Side-chain edits in a minibinder against an LpdD-like chaperone-like protein

Target, an LpdD-like chaperone-like domain-containing protein from Bifidobacterium: MEDMMEFGKEECGVQVRALLERQGADVLVQLVGGDVPHYGVIVTVDRAGEARSIALPSRPGHVHQETAIAEPFALRLHAALLPPGTRSDTKPDAKLGVKSGVNEKSKEGEKGVTASPLASGNVMVASGVHVNAITPKQMRAVFRMCERLGERAADWLERHPVDALEEVFASSSDTGSERIGRE

Starting binder, a 73-residue minibinder: MIDSAEVSRALMRAIERGMDQLLRPDKPPAAVELSSVKISYPSADEVEIAVRLEVELDGERRSVDVPARVTRA

Modelled complex:
């Protein structure tokens, strides 16, 4: 079972690595790199898509750069954990017809912006990419690398879904096995 | 909902606009600091971004605040 992955990239003399670990359906990523690896921020995105961040300050200004990197990364992984066909443009184009997850089936009434689908798990990104005296060129490179690493991590998650099996919600009706008895 | 690529692009565009205002393209690159980042989601189809960039150039500290907004059409 592949519950740990590493993705890496180097540009303009700066290295960044994304260390991905799964715990059940939940995903943790550590973004590490630069001259002084550490943890400057933790960003979480819950199953409903709400992002939050916690600063781990060694210096006030430092944390904000790491948030700018970590939050889009975490949002991308959240999108990769949504049910297929509800990902707006992550992969299958509208041709799949499963884009119906948006409104195709339930549009008896008005299309609602109401219940968004839930991702299969929570996402947490711990980020500590720090480059001393970062130049504009290096800053662009770090953002670009993190975007590319996020794409790869999200793509891997989409190809290795884990959700399927458990009824973890106390409020769920627990009728899943009966619905499958159509064999 | 606004996807992460749109958020990332909006962040990078705001940062680039800030650098254009703070840096002089005819001088060696200075170190920049992204000293403030705020990302908020007023609705499922909107993201608001505010970044602050700072540099020290010729012994003078300069800063700029750059807002950005993305709305899914």
């Amino acid at each position: 079972m592949e519950d740990m992955m590493e993705f890496g990239k180097e540009e303009c003399g700066v290295q960044v690595r994304a260390l991905l670990e799964r715990q059940g359906a939940d995903v943790l990523v550590q973004l590490v790199g630069g001259d002084v690896p550490h943890y400057g921020v933790i960003v979480t995105v819950d199953r409903a898509g709400e992002a939050r961040s916690i600063a781990l300050p060694s210096r006030p200004g430092h944390v904000h750069q790491e948030t700018a990197i970590a939050e889009p990364f975490a949002l991308r992984l959240h999108a990769a954990l949504l049910p297929p066909g509800t990902r707006s443009d992550t992969k299958p184009d509208a041709k799949l017809g499963v884009k119906s997850g948006v409104n195709e089936k339930s549009k008896e009434g008005e299309k609602g912006v109401t219940a968004s689908p839930l991702a299969s798990g929570n996402v947490m990104v711990a980020s500590g990419v720090h480059v001393n005296a970062i130049t504009p060129k290096q800053m662009r490179a770090v953002f670009r690398m993190c975007e590319r690493l996020g794409e790869r991590a999200a793509d891997w998650l989409e190809r290795h879904p884990v959700d399927a099996l458990e009824e973890v919600f106390a409020s769920s009706s627990d009728t899943g096995s009966e619905r499958i008895g159509r064999e | 909902m606004i996807d992460s690529a749109e958020v990332s692009r909006a962040l990078m565009r705001a940062i680039e606009r800030g650098m254009d205002q703070l840096l002089r393209p005819d001088k060696p690159p200075a170190a920049v600091e992204l000293s403030s980042v705020k990302i908020s989601y007023p609705s499922a189809d909107e993201v608001e971004i505010a970044v602050r960039l700072e540099v020290e150039l010729d012994g003078e500290r300069r800063s700029v605040d750059v807002p950005a907004r993305v709305t899914r059409a």

The site is mostly helical. One stretch of the target presents H64, Q65, A68, E71, P72, L75 and R76. Another runs from loop residues A133 to T135 into a helix bearing P136, M139, R140, F143 and E147. The binder covers these with its first helix, its first strand and the adjoining loops. All structures and binding effects described here are predicted by computation, and none is measured. Each variant is built on and compared with the template, the best design up to that point.

With L to N at position 11 and A to I at position 31, predicted binding drops sharply. In the template, the binder's helix residue L11 rests on target A68 and P72, and its loop residue A31 lies against target A133. The variant has no reliable bound model. A polar amide on a nonpolar patch and a branched side chain in a close-fitting loop are both possible causes.

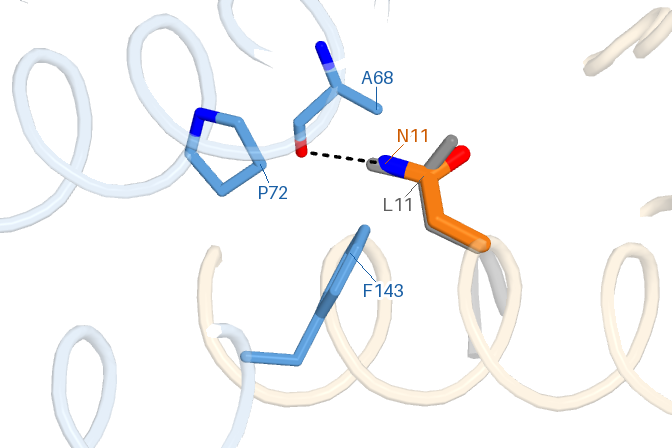
L to N at binder position 11 near target A68, P72 and F143, with the old side chain gray, the new one orange and target residues blue. Each close-up shows one of several predicted models, with close polar atoms joined by dashes; the text follows the consensus of the predictions, so the two can differ.

The variant with V to L at position 32, S to Y at 36 and Y to M at 41 shows poorer predicted binding. The binder shifts, and L32 in the loop still meets target P136 and M139 but lacks the backbone hydrogen bond that V32 makes to target I134. Strand position 36 only grazes target H64 with either residue. After the strand, Y41 hydrogen-bonds to target E71 and leans on L75, whereas M41 holds no stable contact. Either lost bond could matter.

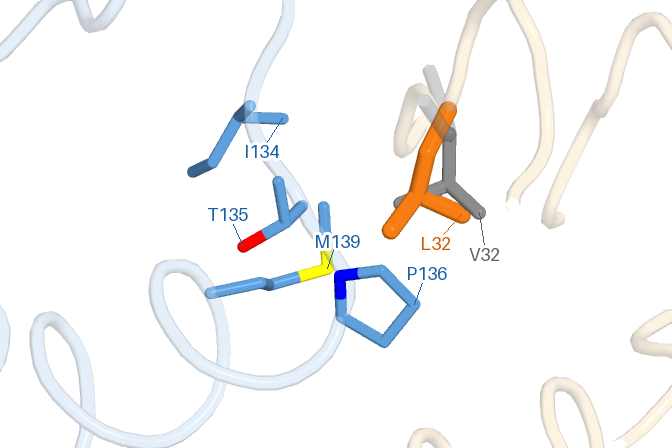
V to L at binder position 32, with target I134, T135, P136 and M139.

Combining A to M at position 31, V to F at 32 and Y to H at 41 gives a variant modelled to perform worse than the template. Its placement on the target is uncertain. The larger loop residues may crowd target A133, P136 and M139, and histidine may be too short to reach target E71 as tyrosine does.

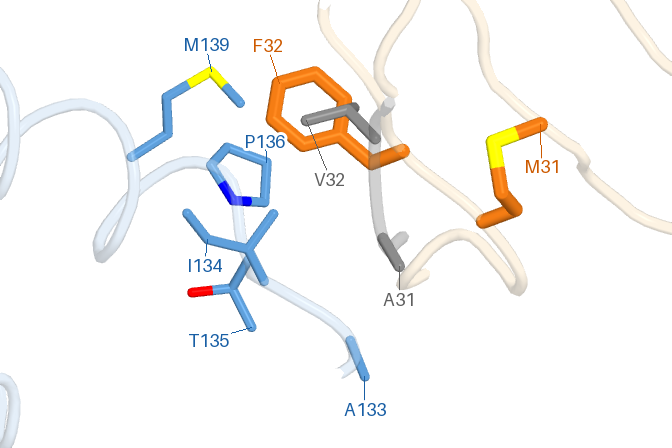
V to F at binder position 32 and A to M at 31, with target A133 to P136 and M139.

With E to Q at position 16, A to L at 30 and S to K at 35, the binder is expected to bind much worse. No dependable complex emerges. Glutamine removes the charge behind the salt bridge from helix residue E16 to target R140, a plausible cost. The other edits add bulk where the binder only brushes the target, at I134 to P136 for A30 and at G61 and H64 for S35.

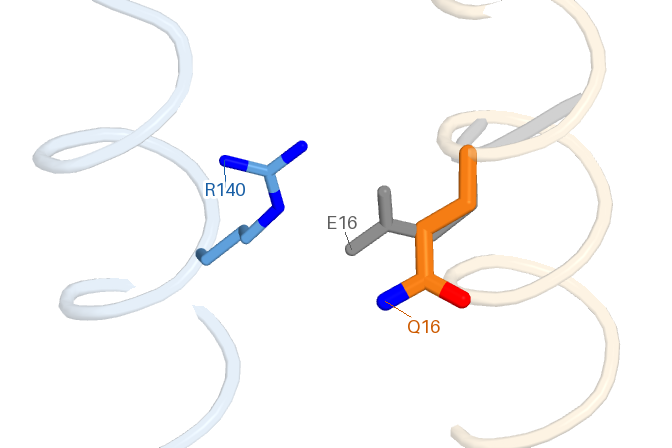
E to Q at binder position 16, with target R140 and the variant overlaid on the template's pose.

Following R to Q at position 17 and A to V at 68, the binder is predicted to bind more strongly, and this variant becomes the template. Neither position, in the binder's first helix and third strand respectively, holds a target contact before or after. Elsewhere, binder S8 gains a hydrogen bond to target E147. The benefit may be indirect, perhaps through the binder's own fold.

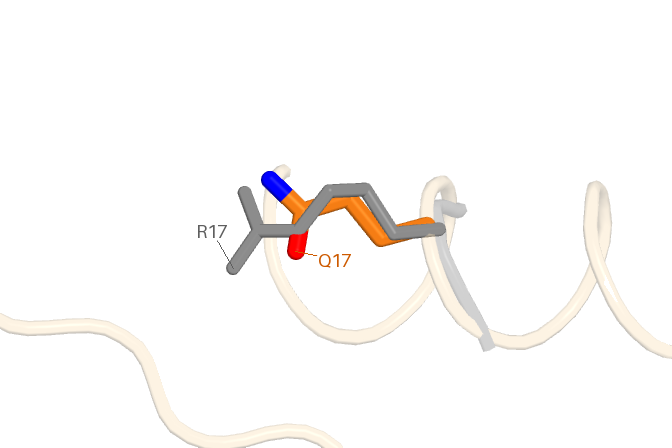
R to Q at binder position 17, with no target residue near enough to draw.

If M to Y at position 1 and E to H at 16 are introduced, computed binding goes down. The binder's previously free first residue now meets target S116 and P117, outside the site. H16 merely skims target E147, and the salt bridge to R140 is gone. The binder moves, gaining hydrogen bonds from its S4 but losing the one from S8. The new contacts apparently do not repay these losses.

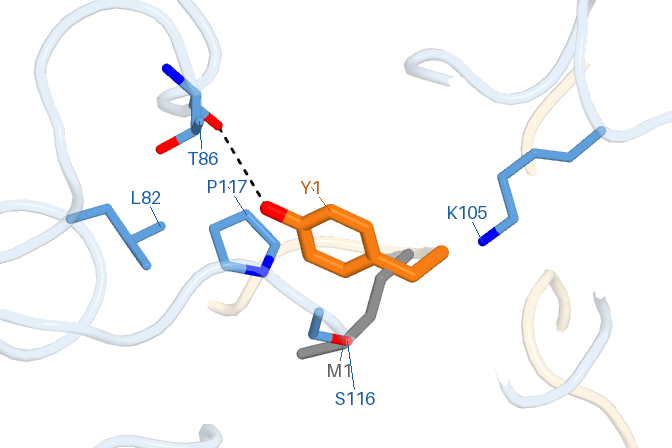
M to Y at binder position 1, with target residues including S116 and P117 and the template overlaid on the new pose.

The variant with E to K at position 16, M to K at 19 and A to F at 31 shows far poorer predicted binding. It cannot be placed reliably. K16 brings a positive charge to where the binder paired with target R140, and K19 puts another where methionine covered nonpolar target P136 and M139. Repulsion is a likely contributor, although F31 may also crowd target A133.

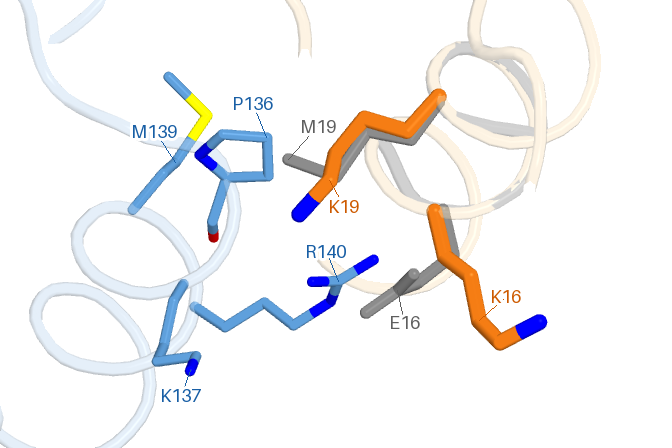
M to K at binder position 19 and E to K at 16, with target P136, K137, M139 and R140 and the variant overlaid on the template's pose.

With E to Q at position 16 and M to Q at 19, the variant is predicted to perform worse than the template. In a shifted pose, Q16 hardly reaches target R140. Q19 hydrogen-bonds to R140 and to the backbone of target P136, but gives up methionine's contact with M139. Neutral hydrogen bonds seem a poor exchange for a salt bridge and nonpolar cover.

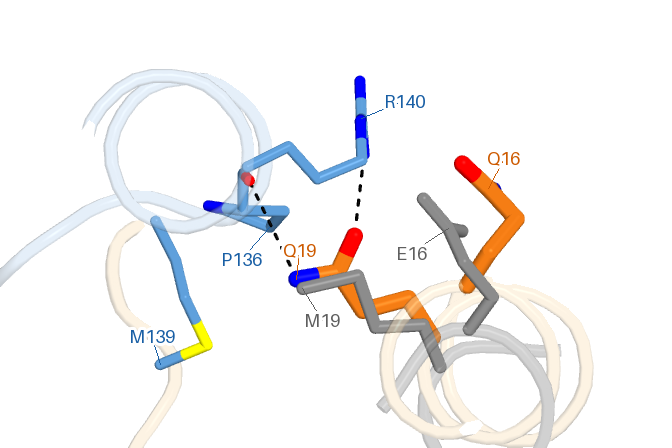
M to Q at binder position 19 and E to Q at 16, with target P136, M139 and R140.

With S to D at position 35 and R to Q at 72, the binder plausibly binds worse, according to the prediction. On the strand, D35 turns a faint contact with target H64 into a hydrogen bond involving the backbone. Position 72, near the binder's end, stays unengaged. The bond from binder S8 to target E147 disappears, but the contacts give no clear explanation.

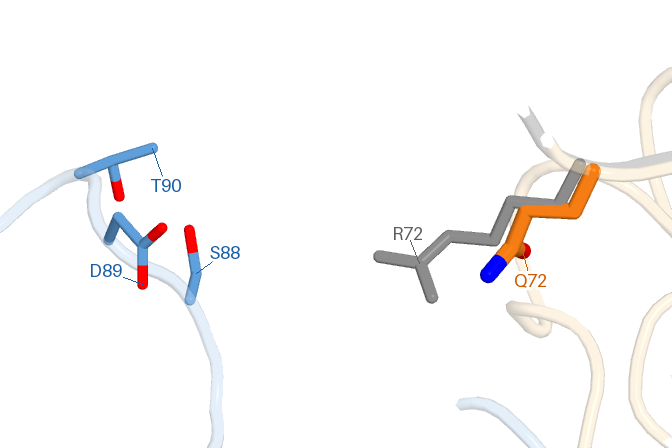
R to Q at binder position 72, with target S88, D89 and T90.

Following E to D at position 6, R to A at 9 and S to D at 36, modelled binding is stronger, and these edits pass into the template. Helix positions 6 and 9 have no lasting target contact in either form, and D36 loses serine's marginal approach to target H64. The binder becomes more negative, which might suit a site containing R76 and R140, but no new contact accounts for the gain.

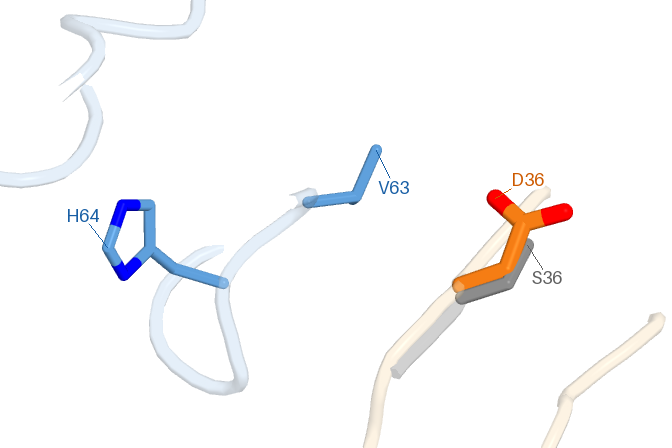
S to D at binder position 36, with target V63 and H64.

If the template receives I to M at position 15 and Y to W at 41, predicted binding falls steeply. In the helix, M15 keeps isoleucine's contact with target F143 and also reaches M139. W41 lies against target L75 and loses both the hydrogen bond and the packing that tyrosine has with E71. That loss is a likely cause, though the flexible methionine may contribute.

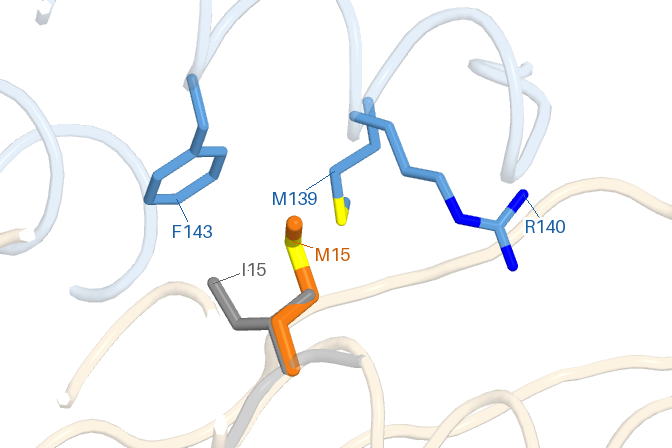
I to M at binder position 15, with target M139, R140 and F143 and the template overlaid on the new pose.

The variant with L to F at position 23, S to P at 35 and L to Y at 53 shows much poorer computed binding. In the loop, F23 meets target P136 as leucine does. P35 and second-strand Y53, both at previously unengaged positions, reach target F143 and M139, while the binder shifts and its A31 leaves target A133. Proline lacks a backbone NH and may distort the strand, so the added contacts need not mean a better fit.

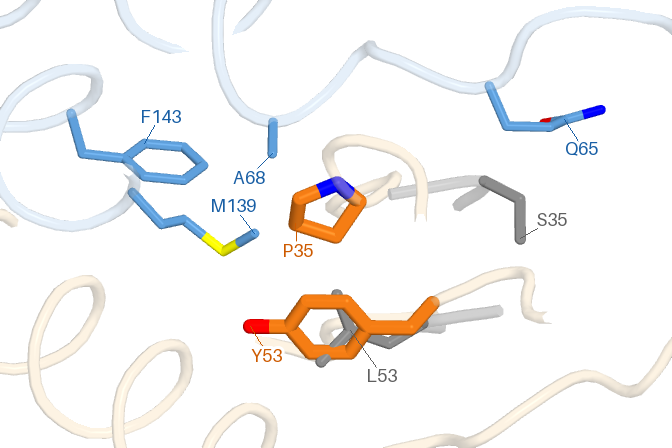
S to P at binder position 35 and L to Y at 53, with target Q65, A68, M139 and F143 and the template overlaid on the new pose.

With A to V at position 30, V to M at 37 and Y to F at 41, the variant is expected to perform far worse than the template. Position 30 remains peripheral, and strand residue M37 adds target T67 to valine's contact with target A68. F41 lacks the hydroxyl that bonds to target E71 and meets L75 instead. This again points to the tyrosine, without isolating it.

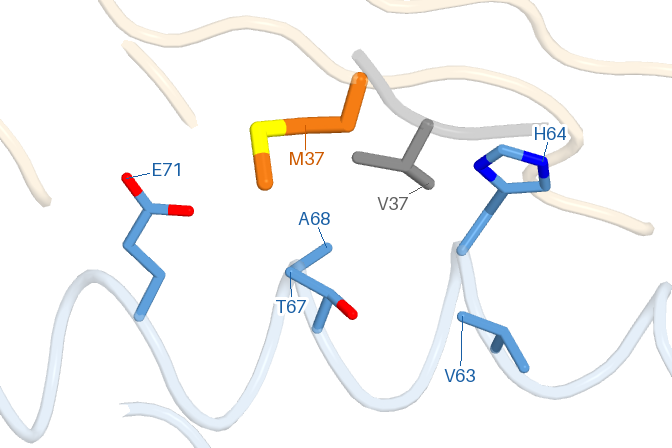
V to M at binder position 37, with target V63, H64, T67, A68 and E71.

With S to G at position 4 and L to V at 11, the binder is predicted to bind better, and the variant replaces the template. G4, early in the helix, only skirts target L75 and R76, on which serine rested. V11 meets target F143 in place of leucine's A68 and P72. Smaller side chains may let the helix settle more favorably, and valine keeps position 11 nonpolar.

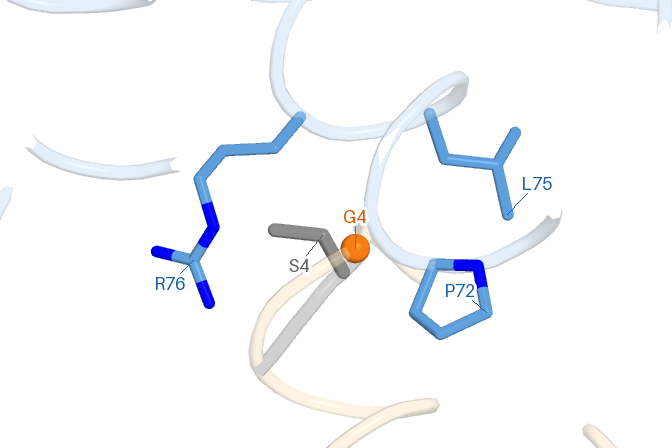
S to G at binder position 4, with target P72, L75 and R76.

Following A to Y at position 5 and V to G at 11, the binder is modelled to bind more weakly. Y5 lies against target R76, which alanine scarcely reaches, while G11 loses the contact with target F143. Glycine removes a nonpolar side chain and tends to loosen the middle of a helix, which may outweigh the added ring.

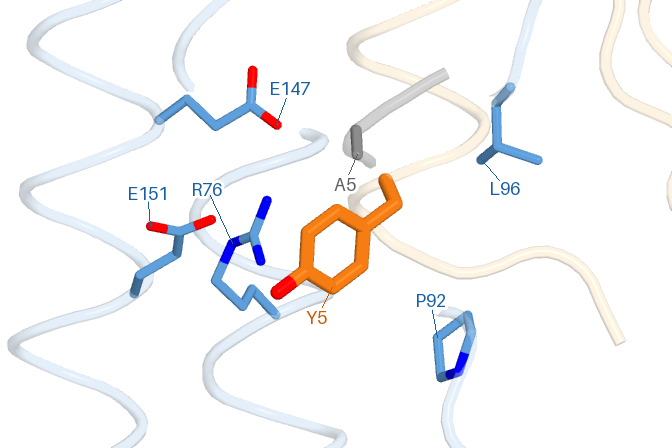
A to Y at binder position 5, with target residues including R76, E147 and E151.

If L to G at position 23, L to F at 53 and R to N at 72 are made together, expected binding goes down. G23 gives up leucine's contact with target P136. F53 stays at the fringe of target M139, and binder position 72 remains unengaged. Uncovering the proline ring is the most direct explanation, although it is not tested alone.

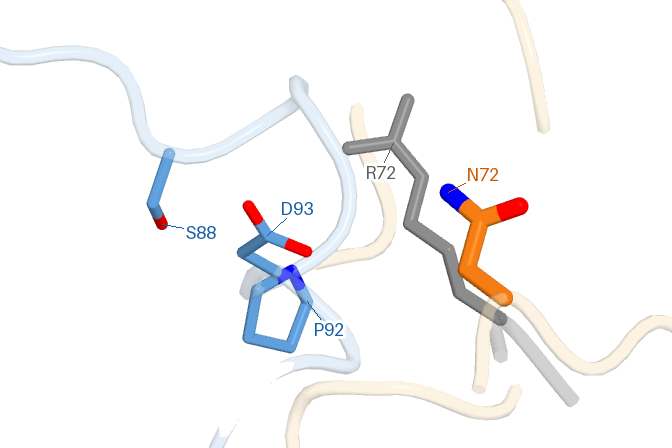
R to N at binder position 72, with target S88, P92 and D93.

The variant with D to T at position 3 and V to A at 37 shows essentially unchanged predicted binding, and the template is kept. Position 3, ahead of the helix, has no stable target contact either way. A37 only grazes target H64 and A68, against which valine sits, so that packing appears to contribute little.

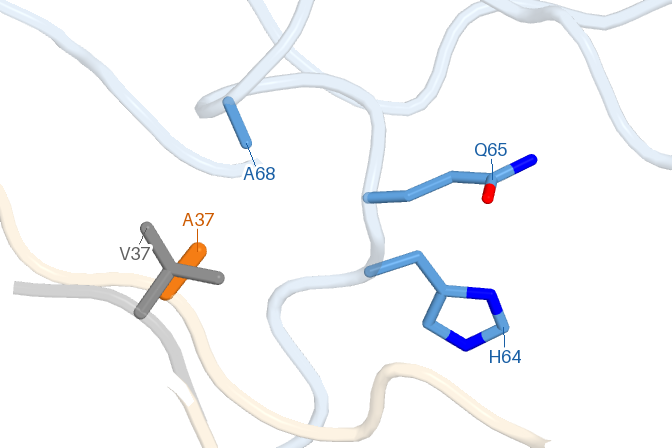
V to A at binder position 37, with target H64, Q65 and A68.

With A to E at position 30 and P to S at 67, the variant is predicted to perform on par with the template, and neither edit is kept. E30 remains at the margin, near target A133 and T135, and binder position 67 in the third strand stays unengaged. Both positions seem to tolerate these polar residues.

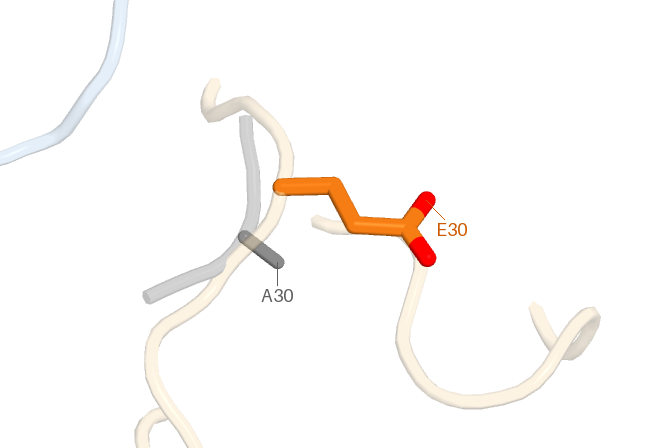
A to E at binder position 30, with no target residue near enough to draw.

The best design overall carries S to G at position 4, E to D at 6, R to A at 9, L to V at 11, R to Q at 17, S to D at 36 and A to V at 68. It is predicted to bind far better than the starting binder, with a confidently modelled interface.

Final binder: MIDGADVSAAVMRAIEQGMDQLLRPDKPPAAVELSDVKISYPSADEVEIAVRLEVELDGERRSVDVPVRVTRA

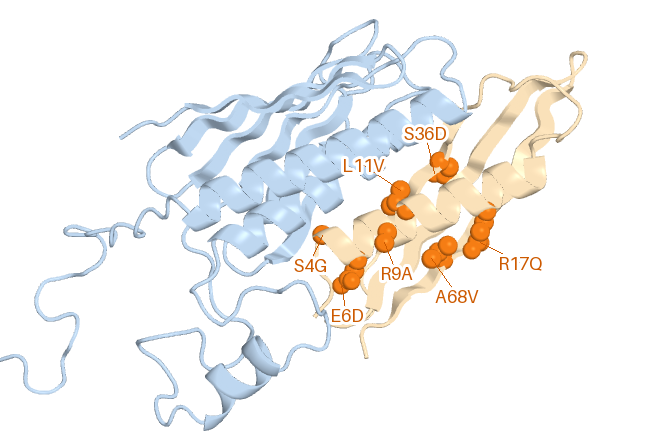
The final complex, with the target pale blue, the binder pale orange and side chains that differ from the start as orange spheres.

The predictions favor a nonpolar helix face with polar anchors, though every variant combines edits and individual roles are inferred. Binder V7 and S8 meet target P72, V11, M12 and I15 cover target F143, and M19, L23 and P29 surround target P136. The anchors are an acidic residue at binder position 16 for target R140, tyrosine at 41 for target E71, and the backbone hydrogen bond from V32 to target I134. Binder L34, S35, V37 and I39 line the target helix from H64 to E71, with alanine also tolerated at 37.

The best models have small residues at binder positions 4 and 31, a compact nonpolar one at 11, and a more negative surface away from the interface. The predictions disfavor variants that replace E16 or Y41, enlarge A31 or V32, put polar residues at 11 or 19, place proline at 35, or reduce 11 or 23 to glycine. Added contacts do not by themselves improve predicted binding, particularly when an anchor is lost.